Q: What is the target, and where does the binder sit on it?

A: It is a bacterial protein, the plasmid maintenance system killer. The modelled site lies mostly on helices, with a few loop residues alongside. Every structure and every effect on binding discussed here is computed, and none is measured.

Q: Here is the target sequence: MTEECVVRFEFKKKKIEALYTEEKNAHKYPDVVVDNFFDIMSVIDAAENEQELYPLKGLRFEKLSGRRGKEGQSSLRLNNQWRLIVVIKKDAQGKYILIIDIEDYH

The binder is a nanobody, which starts as: QVQLQESGGGLVQPGGSLRLSCAASGFGSLNGEMSWVRQAPGEGREWVSSIIVSFGATYYADSVKGRFTIARDNVKNTLYLLMDSLKSDDTAVYYCARGRNKNIVSSWGQGTQVTVSS

Computed backbone of the complex, before any changes:
């Protein structure tokens, strides 16, 4: 239906976009991180809205603290060390998810 | 390399039920997105259902929502499709698939025939 919002997503960085669309740059990350990145992207791609992400406890979809959280940044868990950073954005067509980067969280 | 083998197909009356199984073997077993895809005679393949293994998140085509259930048994390394309230339109060969996502498939099974007929 053209009247209802469907979750859109976009990539901030070409490196991460190429990972998703062409599986390029995979060697820059541990294999498990790449595997889980694709799994998370499949969840996002299938979602009607970002609210569907919160019940998935393994994702640990959480707003970041401090300035990053104030700027709207959230993380999704790739493993115990790595995170996918996203922002929920709005434009004239509604909400969408901006994929920022894969970050190593020591 | 993952190898997939489907079973559990058969002839069933409309309104009936079947459980399809997909046994996985090989290294890297049940990672990524596992899917059921069906193909009716003379038609293209139609995505039916997926599970994203690491999160247990499940998805269904509109044509099967509320009637089919995808599930995974981690111990047996087996994917299931529980099919209820079967209709003649569900007649097809059902394939199990595994890959990065439903569009990037690395392994297919040989398929199992489901026939819904009175």
């Amino acid at each position: 239906m053209t009247e209802e919002c469907v979750v859109r997503f976009e990539f901030k960085k070409k490196k991460i976009e190429a990972l998703y669309t062409e599986e390029k740059n995979a060697h820059k990350y541990p294999d498990v991180v790449v595997d889980n990145f694709f799994d998370i992207m499949s969840v996002i791609d299938a979602a009607e809205n970002e609210q569907e992400l919160y019940p998935l406890k393994g994702l640990r979809f959480e707003k970041l603290s401090g300035r990053r959280g104030k700027e709207g940044q959230s993380s999704l868990r790739l493993n115990n060390q790595w995170r996918l950073i996203v922002v929920i954005k709005k434009d004239a067509q509604g909400k969408y998810i901006l994929i920022i980067d894969i970050e190593d969280y020591h | 390399q993952v190898q997939l083998q489907e079973s559990g197909g058969g002839l069933v009356q409309p309104g009936g039920s079947l459980r399809l199984s997909c046994a996985a073997s090989g290294f890297g077993s049940l990672n990524g997105e596992m899917s059921w895809v069906r193909q009716a005679p003379g038609e293209g393949r139609e995505w039916v259902s997926s599970i994203i293994v690491s999160f247990g998140a499940t998805y269904y085509a509109d044509s099967v929502k509320g009637r089919f259930t995808i599930a995974r048994d981690n111990v047996k390394n087996t994917l299931y499709l529980l099919m209820d309230s079967l209709k003649s339109d569900d007649t097809a060969v059902y394939y199990c698939a595994r890959g990065r996502n439903k569009n990037i498939v690395s392994s297919w099974g040989q398929g199992t025939q489901v026939t819904v007929s009175s």

How do I read the swaps?

A: Each changes the binder and is compared with the template, the best design so far. Numbering is sequential along each chain and follows no antibody scheme.

Q: The first round is S106K, in CDR3. What happens?

A: Predicted binding is greatly improved, and this becomes the template. The starting design cannot be placed reliably on the target, whereas the variant can, with Lys106 forming a salt bridge to the target's Glu23. That charge pair plausibly helps anchor the loop.

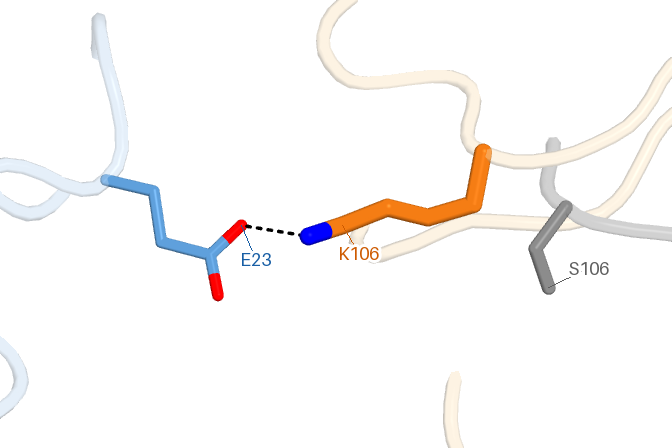
S106K beside target Glu23, with the old side chain gray, the new one orange and target residues blue. The close-ups each come from a single predicted structure, whose polar contacts are dashed; some don't hold up in repeat predictions, and the text doesn't count them.

Q: What about N31D/G32T in CDR1?

A: The pair is far inferior by the score and is dropped. Asn31 grazes the target's Asp35, but Asp31 has no lasting contact; Thr32, like the glycine, only brushes target Asp39. An acid may be unwelcome near these aspartates, though the two swaps cannot be judged separately.

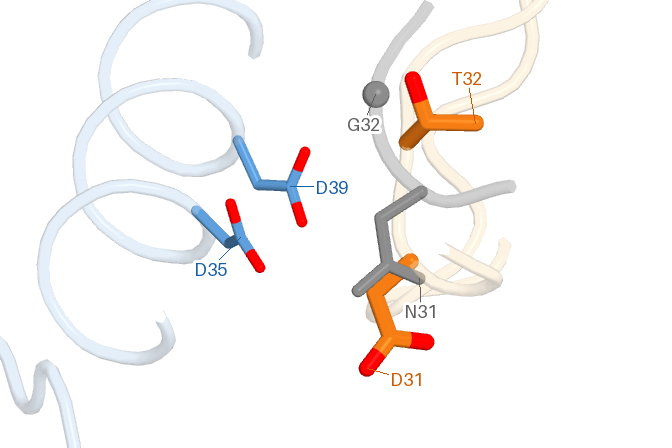
N31D/G32T with target Asp35 and Asp39.

Q: And E33N, in the same loop?

A: It is predicted to bind worse, so Glu33 stays. The glutamate hydrogen-bonds to the target's Ser42, while the shorter asparagine only skims Ser42 and Asp39. Losing that bond may matter in this particular template.

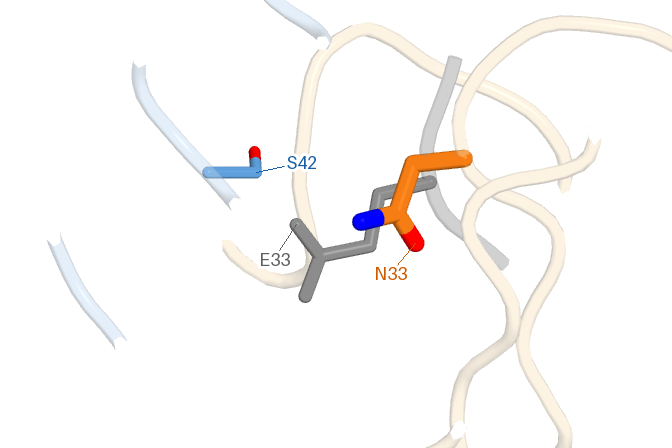
E33N with target Ser42.

Q: How does G32R fare?

A: The modelled interaction gets weaker, and Gly32 is kept. Where glycine hardly reaches the target's Asp39, arginine lies against Asp35 and forms salt bridges with both aspartates. These contacts look favorable and do not explain the loss.

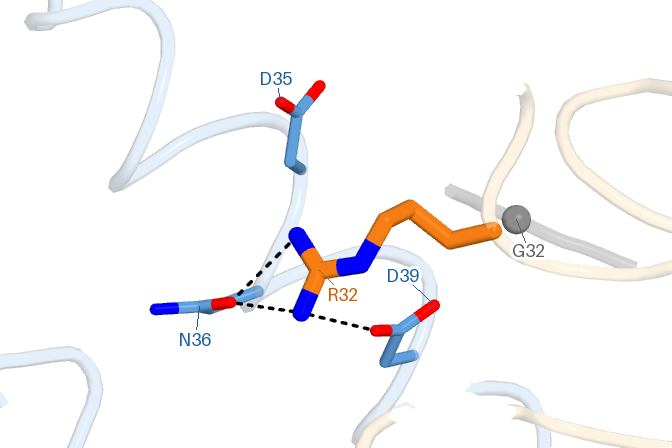
G32R with target Asp35, Asn36 and Asp39.

Q: Back in CDR3, what does I104N do?

A: Predicted binding is sharply reduced, and the template stands. Ile104 rests against the target's Phe38; with asparagine, no dependable binding arrangement emerges. A polar amide is probably a poor substitute for hydrocarbon beside that aromatic ring.

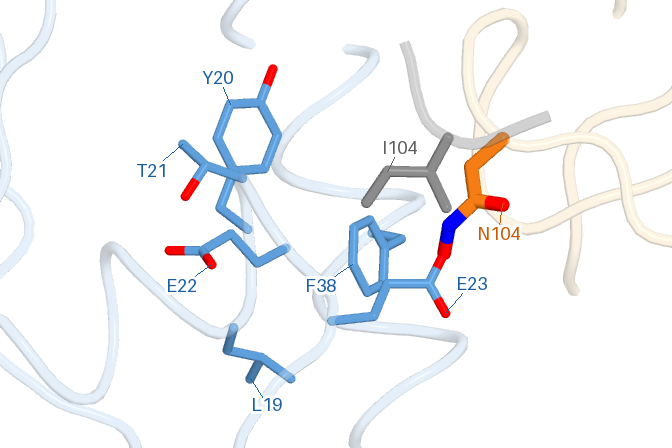
I104N with target Phe38 and the stretch from Leu19 to Glu23.

Q: What comes of G99M, also in CDR3?

A: The modelled interaction gets stronger, so Met99 joins Lys106 in the template. Neither glycine nor methionine holds a contact with the target, but the neighbors gain some. The binder's Arg100 makes a backbone hydrogen bond to target Ser42, and its Asn101 settles against target Tyr20, hydrogen-bonding to that residue's backbone. Replacing a flexible glycine may steady the loop in a useful shape.

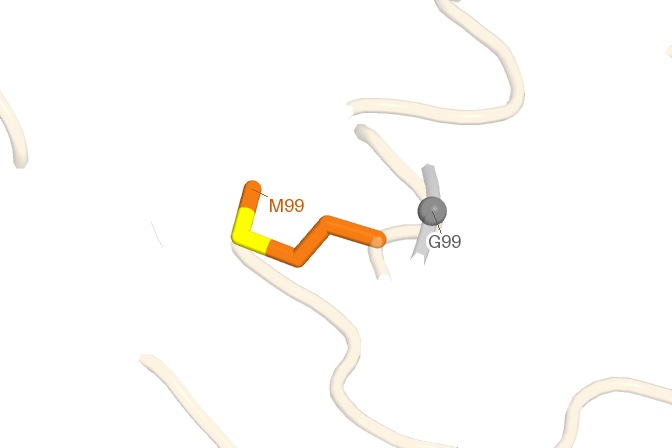
G99M, with no target residue near enough to be drawn.

Q: How about S54M in CDR2?

A: Predicted binding is essentially unchanged, and Ser54 stays. Its hydrogen bond to the target's Asp39 gives way to methionine packing against Asn36 and Asp39, while the binder's Phe55 picks up target Leu56. The gains and the loss may cancel.

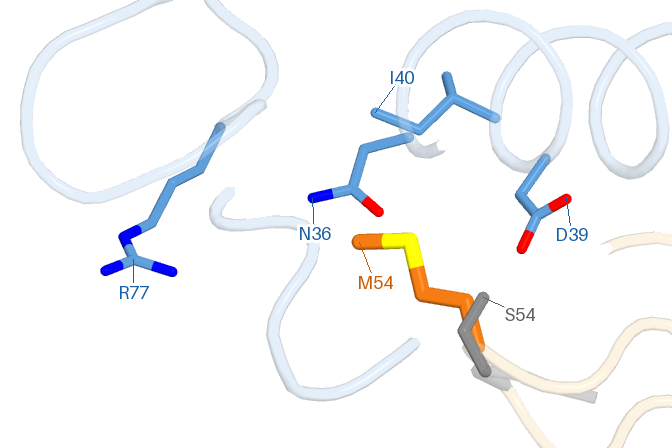
S54M with target Asn36, Asp39, Ile40 and Arg77.

Q: And V53T/I104L, spanning CDR2 and CDR3?

A: By the score it is about level with the template, which is retained. Neither valine nor threonine at position 53 engages the target steadily. Leu104 keeps the isoleucine's contacts with target Thr21, Glu22 and Phe38, though not Glu23, suggesting that a similar hydrophobic side chain serves here.

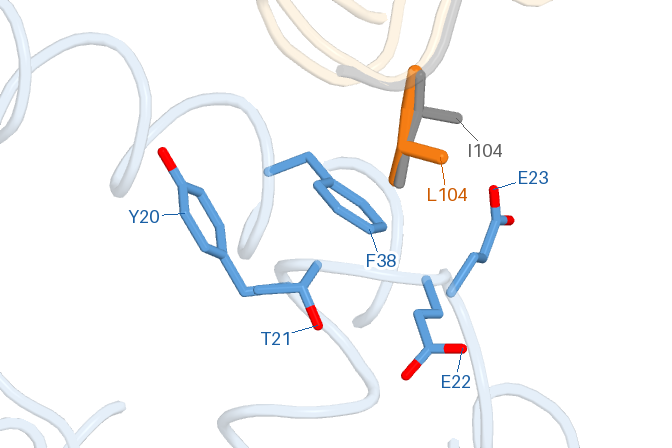
I104L with target Tyr20, Thr21, Glu22, Glu23 and Phe38.

Q: What does I52H do in CDR2?

A: It is predicted to bind far worse and is set aside. Ile52 lies against the target's Asp39, Ser42 and Val43. Histidine instead hydrogen-bonds to Ser42 and contacts Ala46, and the binder shifts. New contacts appear, including a salt bridge from binder Arg98 to target Asp39, but the binder's Glu33 and Ser54 lose their hydrogen bonds. The polar ring seems to fit poorly in the isoleucine's place.

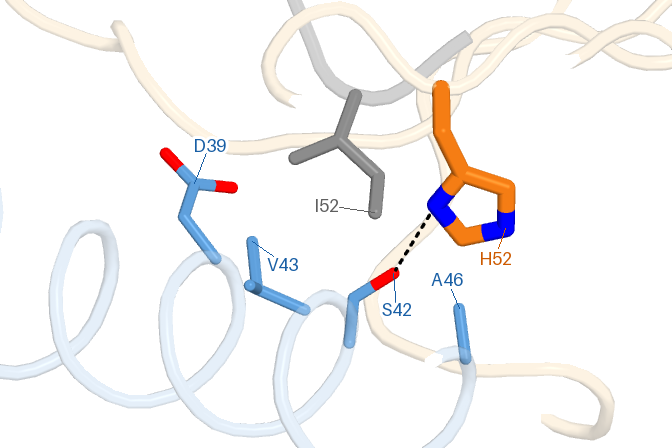
I52H with target Asp39, Ser42, Val43 and Ala46.

Q: E33R reverses a charge in CDR1. What is the result?

A: The modelled interaction is about as strong as before, and the swap is not kept. Arginine gives up the hydrogen bond to the target's Ser42 and only grazes Asp39, Ser42 and Asp45. In this template, neither that bond nor the negative charge appears essential.

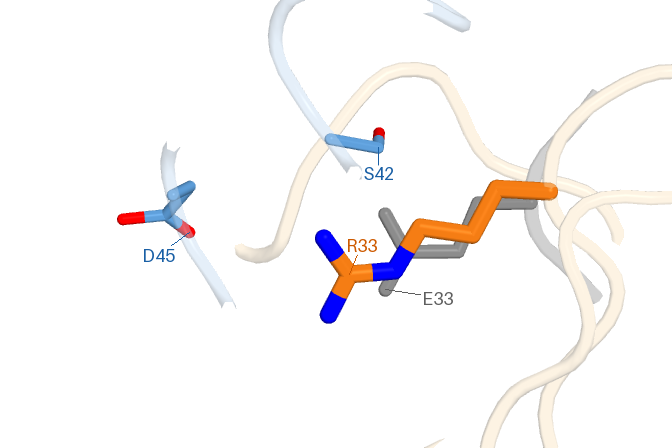
E33R with target Ser42 and Asp45.

Q: What about F55D in CDR2?

A: Predicted binding is greatly reduced, so Phe55 remains. Its ring nestles among the target's Asp39, Ile40, Val43, Gly58 and Leu59, and the variant has no reliable placement. Aspartate probably fails by both removing hydrophobic bulk and bringing a like charge toward Asp39.

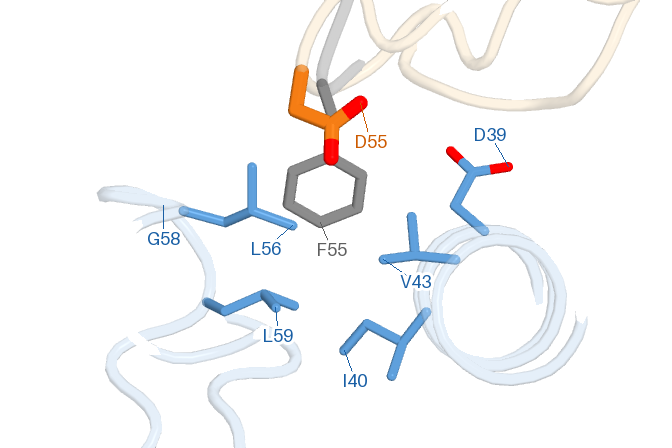
F55D laid onto the template's pose, with target Asp39, Ile40, Val43, Leu56, Gly58 and Leu59.

Q: How does the round with K102N/I104S in CDR3 go?

A: This variant is far inferior by the score and is discarded. In the template, Lys102 forms a salt bridge with target Asp45, and Ile104 touches target Thr21, Glu22, Glu23 and Phe38. With both replaced, the binder's position becomes uncertain. I104N suggests that a polar residue at 104 could be enough to do this, but the lysine's share is unknown.

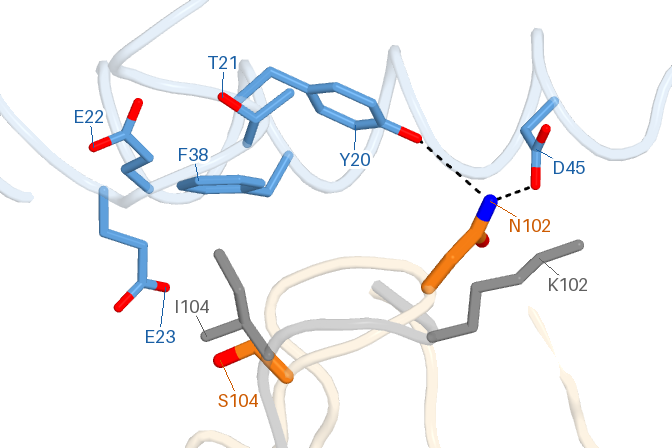
K102N/I104S with target Tyr20 to Glu23, Phe38 and Asp45.

Q: And R100K, in that loop too?

A: The modelled interaction gets much weaker, and Arg100 is retained. The arginine lies against the target's Glu23 and Phe38 and forms salt bridges with Glu23 and Asp35. Lysine yields no trustworthy complex despite its equal charge, so arginine's reach and broad, flat tip probably matter.

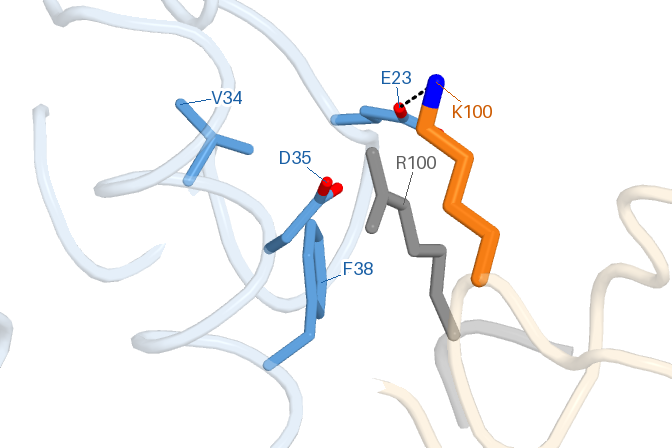
R100K with target Glu23, Val34, Asp35 and Phe38.

Q: What happens with E33S in CDR1?

A: Predicted binding hardly moves, and the template stays. Serine hydrogen-bonds to the target's Asp39 in place of Ser42. The binder's Ser54 gains a hydrogen bond to target Asn36, while its Arg100 loses the backbone bond to Ser42, which looks like an even trade.

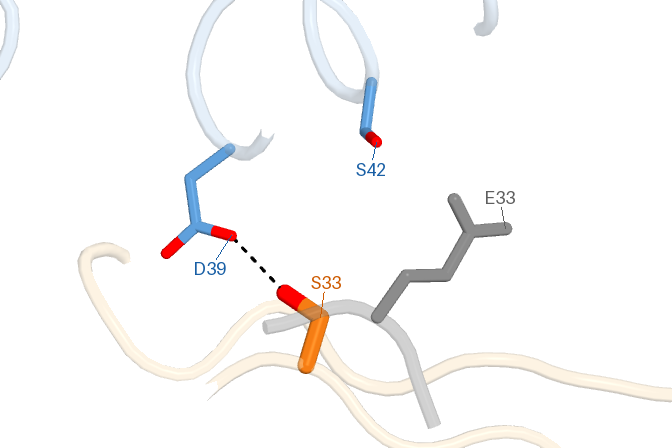
E33S with target Asp39 and Ser42.

Q: What does K106V do in CDR3?

A: It is predicted to bind worse, so Lys106 is kept. Valine cannot form the salt bridge to target Glu23 and finds no other steady partner. The binder's Phe55, Arg100 and Ile104 also lose contacts with target Ile40, Ser42 and Phe38, respectively, so the lysine may help seat the wider interface.

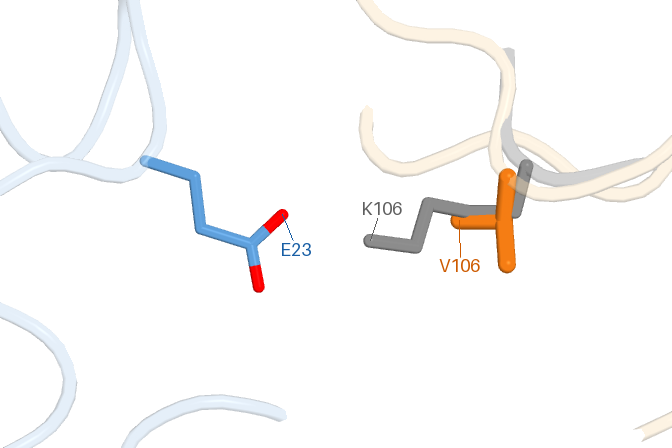
K106V with target Glu23.

Q: And N31K/E33N in CDR1?

A: Predicted binding is improved, and both swaps enter the template. Asn31 has no stable contact by this stage, whereas Lys31 forms a salt bridge with target Asp35. Asn33 gives up the hydrogen bond to target Ser42, and the binder's Ile104 comes away from target Phe38. E33N alone is unfavorable in an earlier template, which makes it tempting to credit the lysine, but neither swap is isolated here.

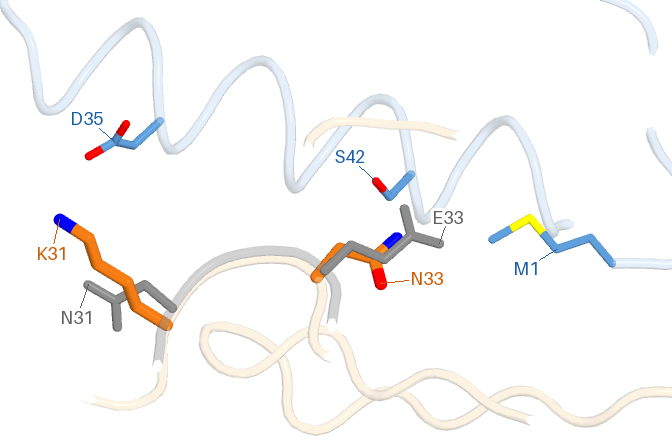
N31K/E33N with target Met1, Asp35 and Ser42.

Q: What follows from K31T?

A: It is predicted to bind about equally well, and Lys31 stays. Threonine loses the salt bridge to target Asp35 and makes no lasting contact in its place. That bridge therefore seems dispensable, and the contacts leave the previous gain unexplained.

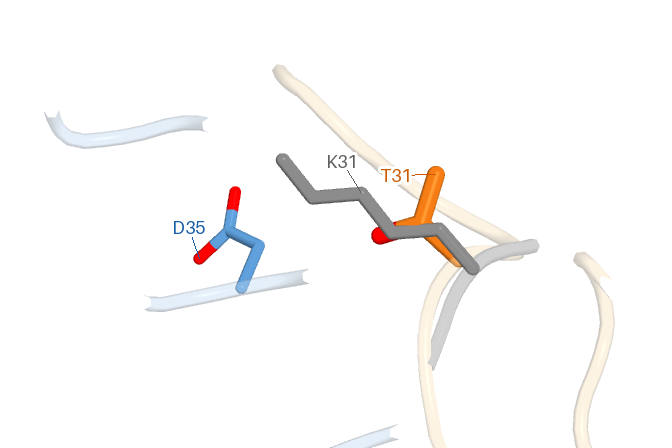
K31T with target Asp35.

Q: How about S54D/R100L, in CDR2 and CDR3?

A: The modelled interaction gets far weaker, leaving the template as it is. Ser54 hydrogen-bonds to target Asp39 and Arg100 bridges target Glu23 and Asp35, whereas the variant cannot be positioned with confidence. Aspartate may repel Asp39, and leucine cannot form salt bridges. R100K suggests that losing arginine could suffice, though this round does not separate the two.

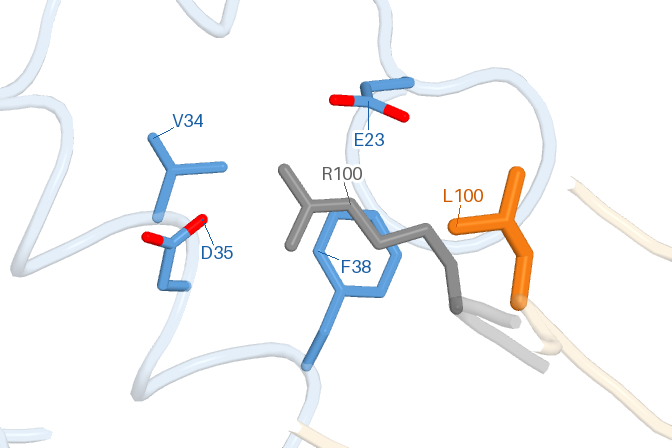
R100L laid onto the template's pose, with target Glu23, Val34, Asp35 and Phe38.

Q: Which design ranks highest overall?

A: The one carrying N31K/E33N/G99M/S106K, which is predicted to bind far better than the start and has a confidently modelled interface. Its sequence is: QVQLQESGGGLVQPGGSLRLSCAASGFGSLKGNMSWVRQAPGEGREWVSSIIVSFGATYYADSVKGRFTIARDNVKNTLYLLMDSLKSDDTAVYYCARMRNKNIVKSWGQGTQVTVSS

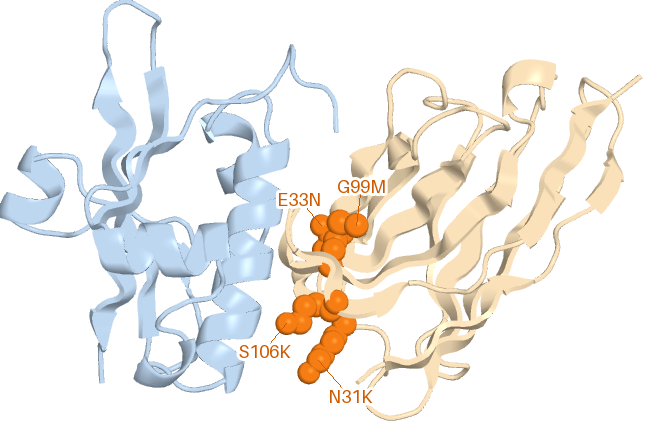
The whole final complex, with the target pale blue, the binder pale orange and side chains that differ from the start as orange spheres.

Q: So what does this target want from a binder?

A: The predictions favor positive CDR3 side chains facing the target's acids: arginine specifically at 100, reaching Glu23 and Asp35, and lysine at 106, paired with Glu23. They also favor hydrophobic binder residues, with Phe55 against target Ile40, Val43 and Leu59, Ile52 by target Asp39 and Ser42, and isoleucine or leucine at 104 by target Glu22. Methionine is preferred to glycine at 99, perhaps through loop shape. The binder's Trp47, Tyr59 and Asn101 contact target Met1, Ala46 and Tyr20, respectively, but no swap tests them.

There is more latitude at binder positions 31, 33, 53 and 54, although the effect can depend on the template and accompanying swaps. The predictions argue against polar replacements at 52, 55 and 104, and every variant that replaces Gly32 or adds an aspartate near this acidic surface ranks lower. Positive charge appears to need the right position, since a new salt bridge alone does not guarantee better predicted binding.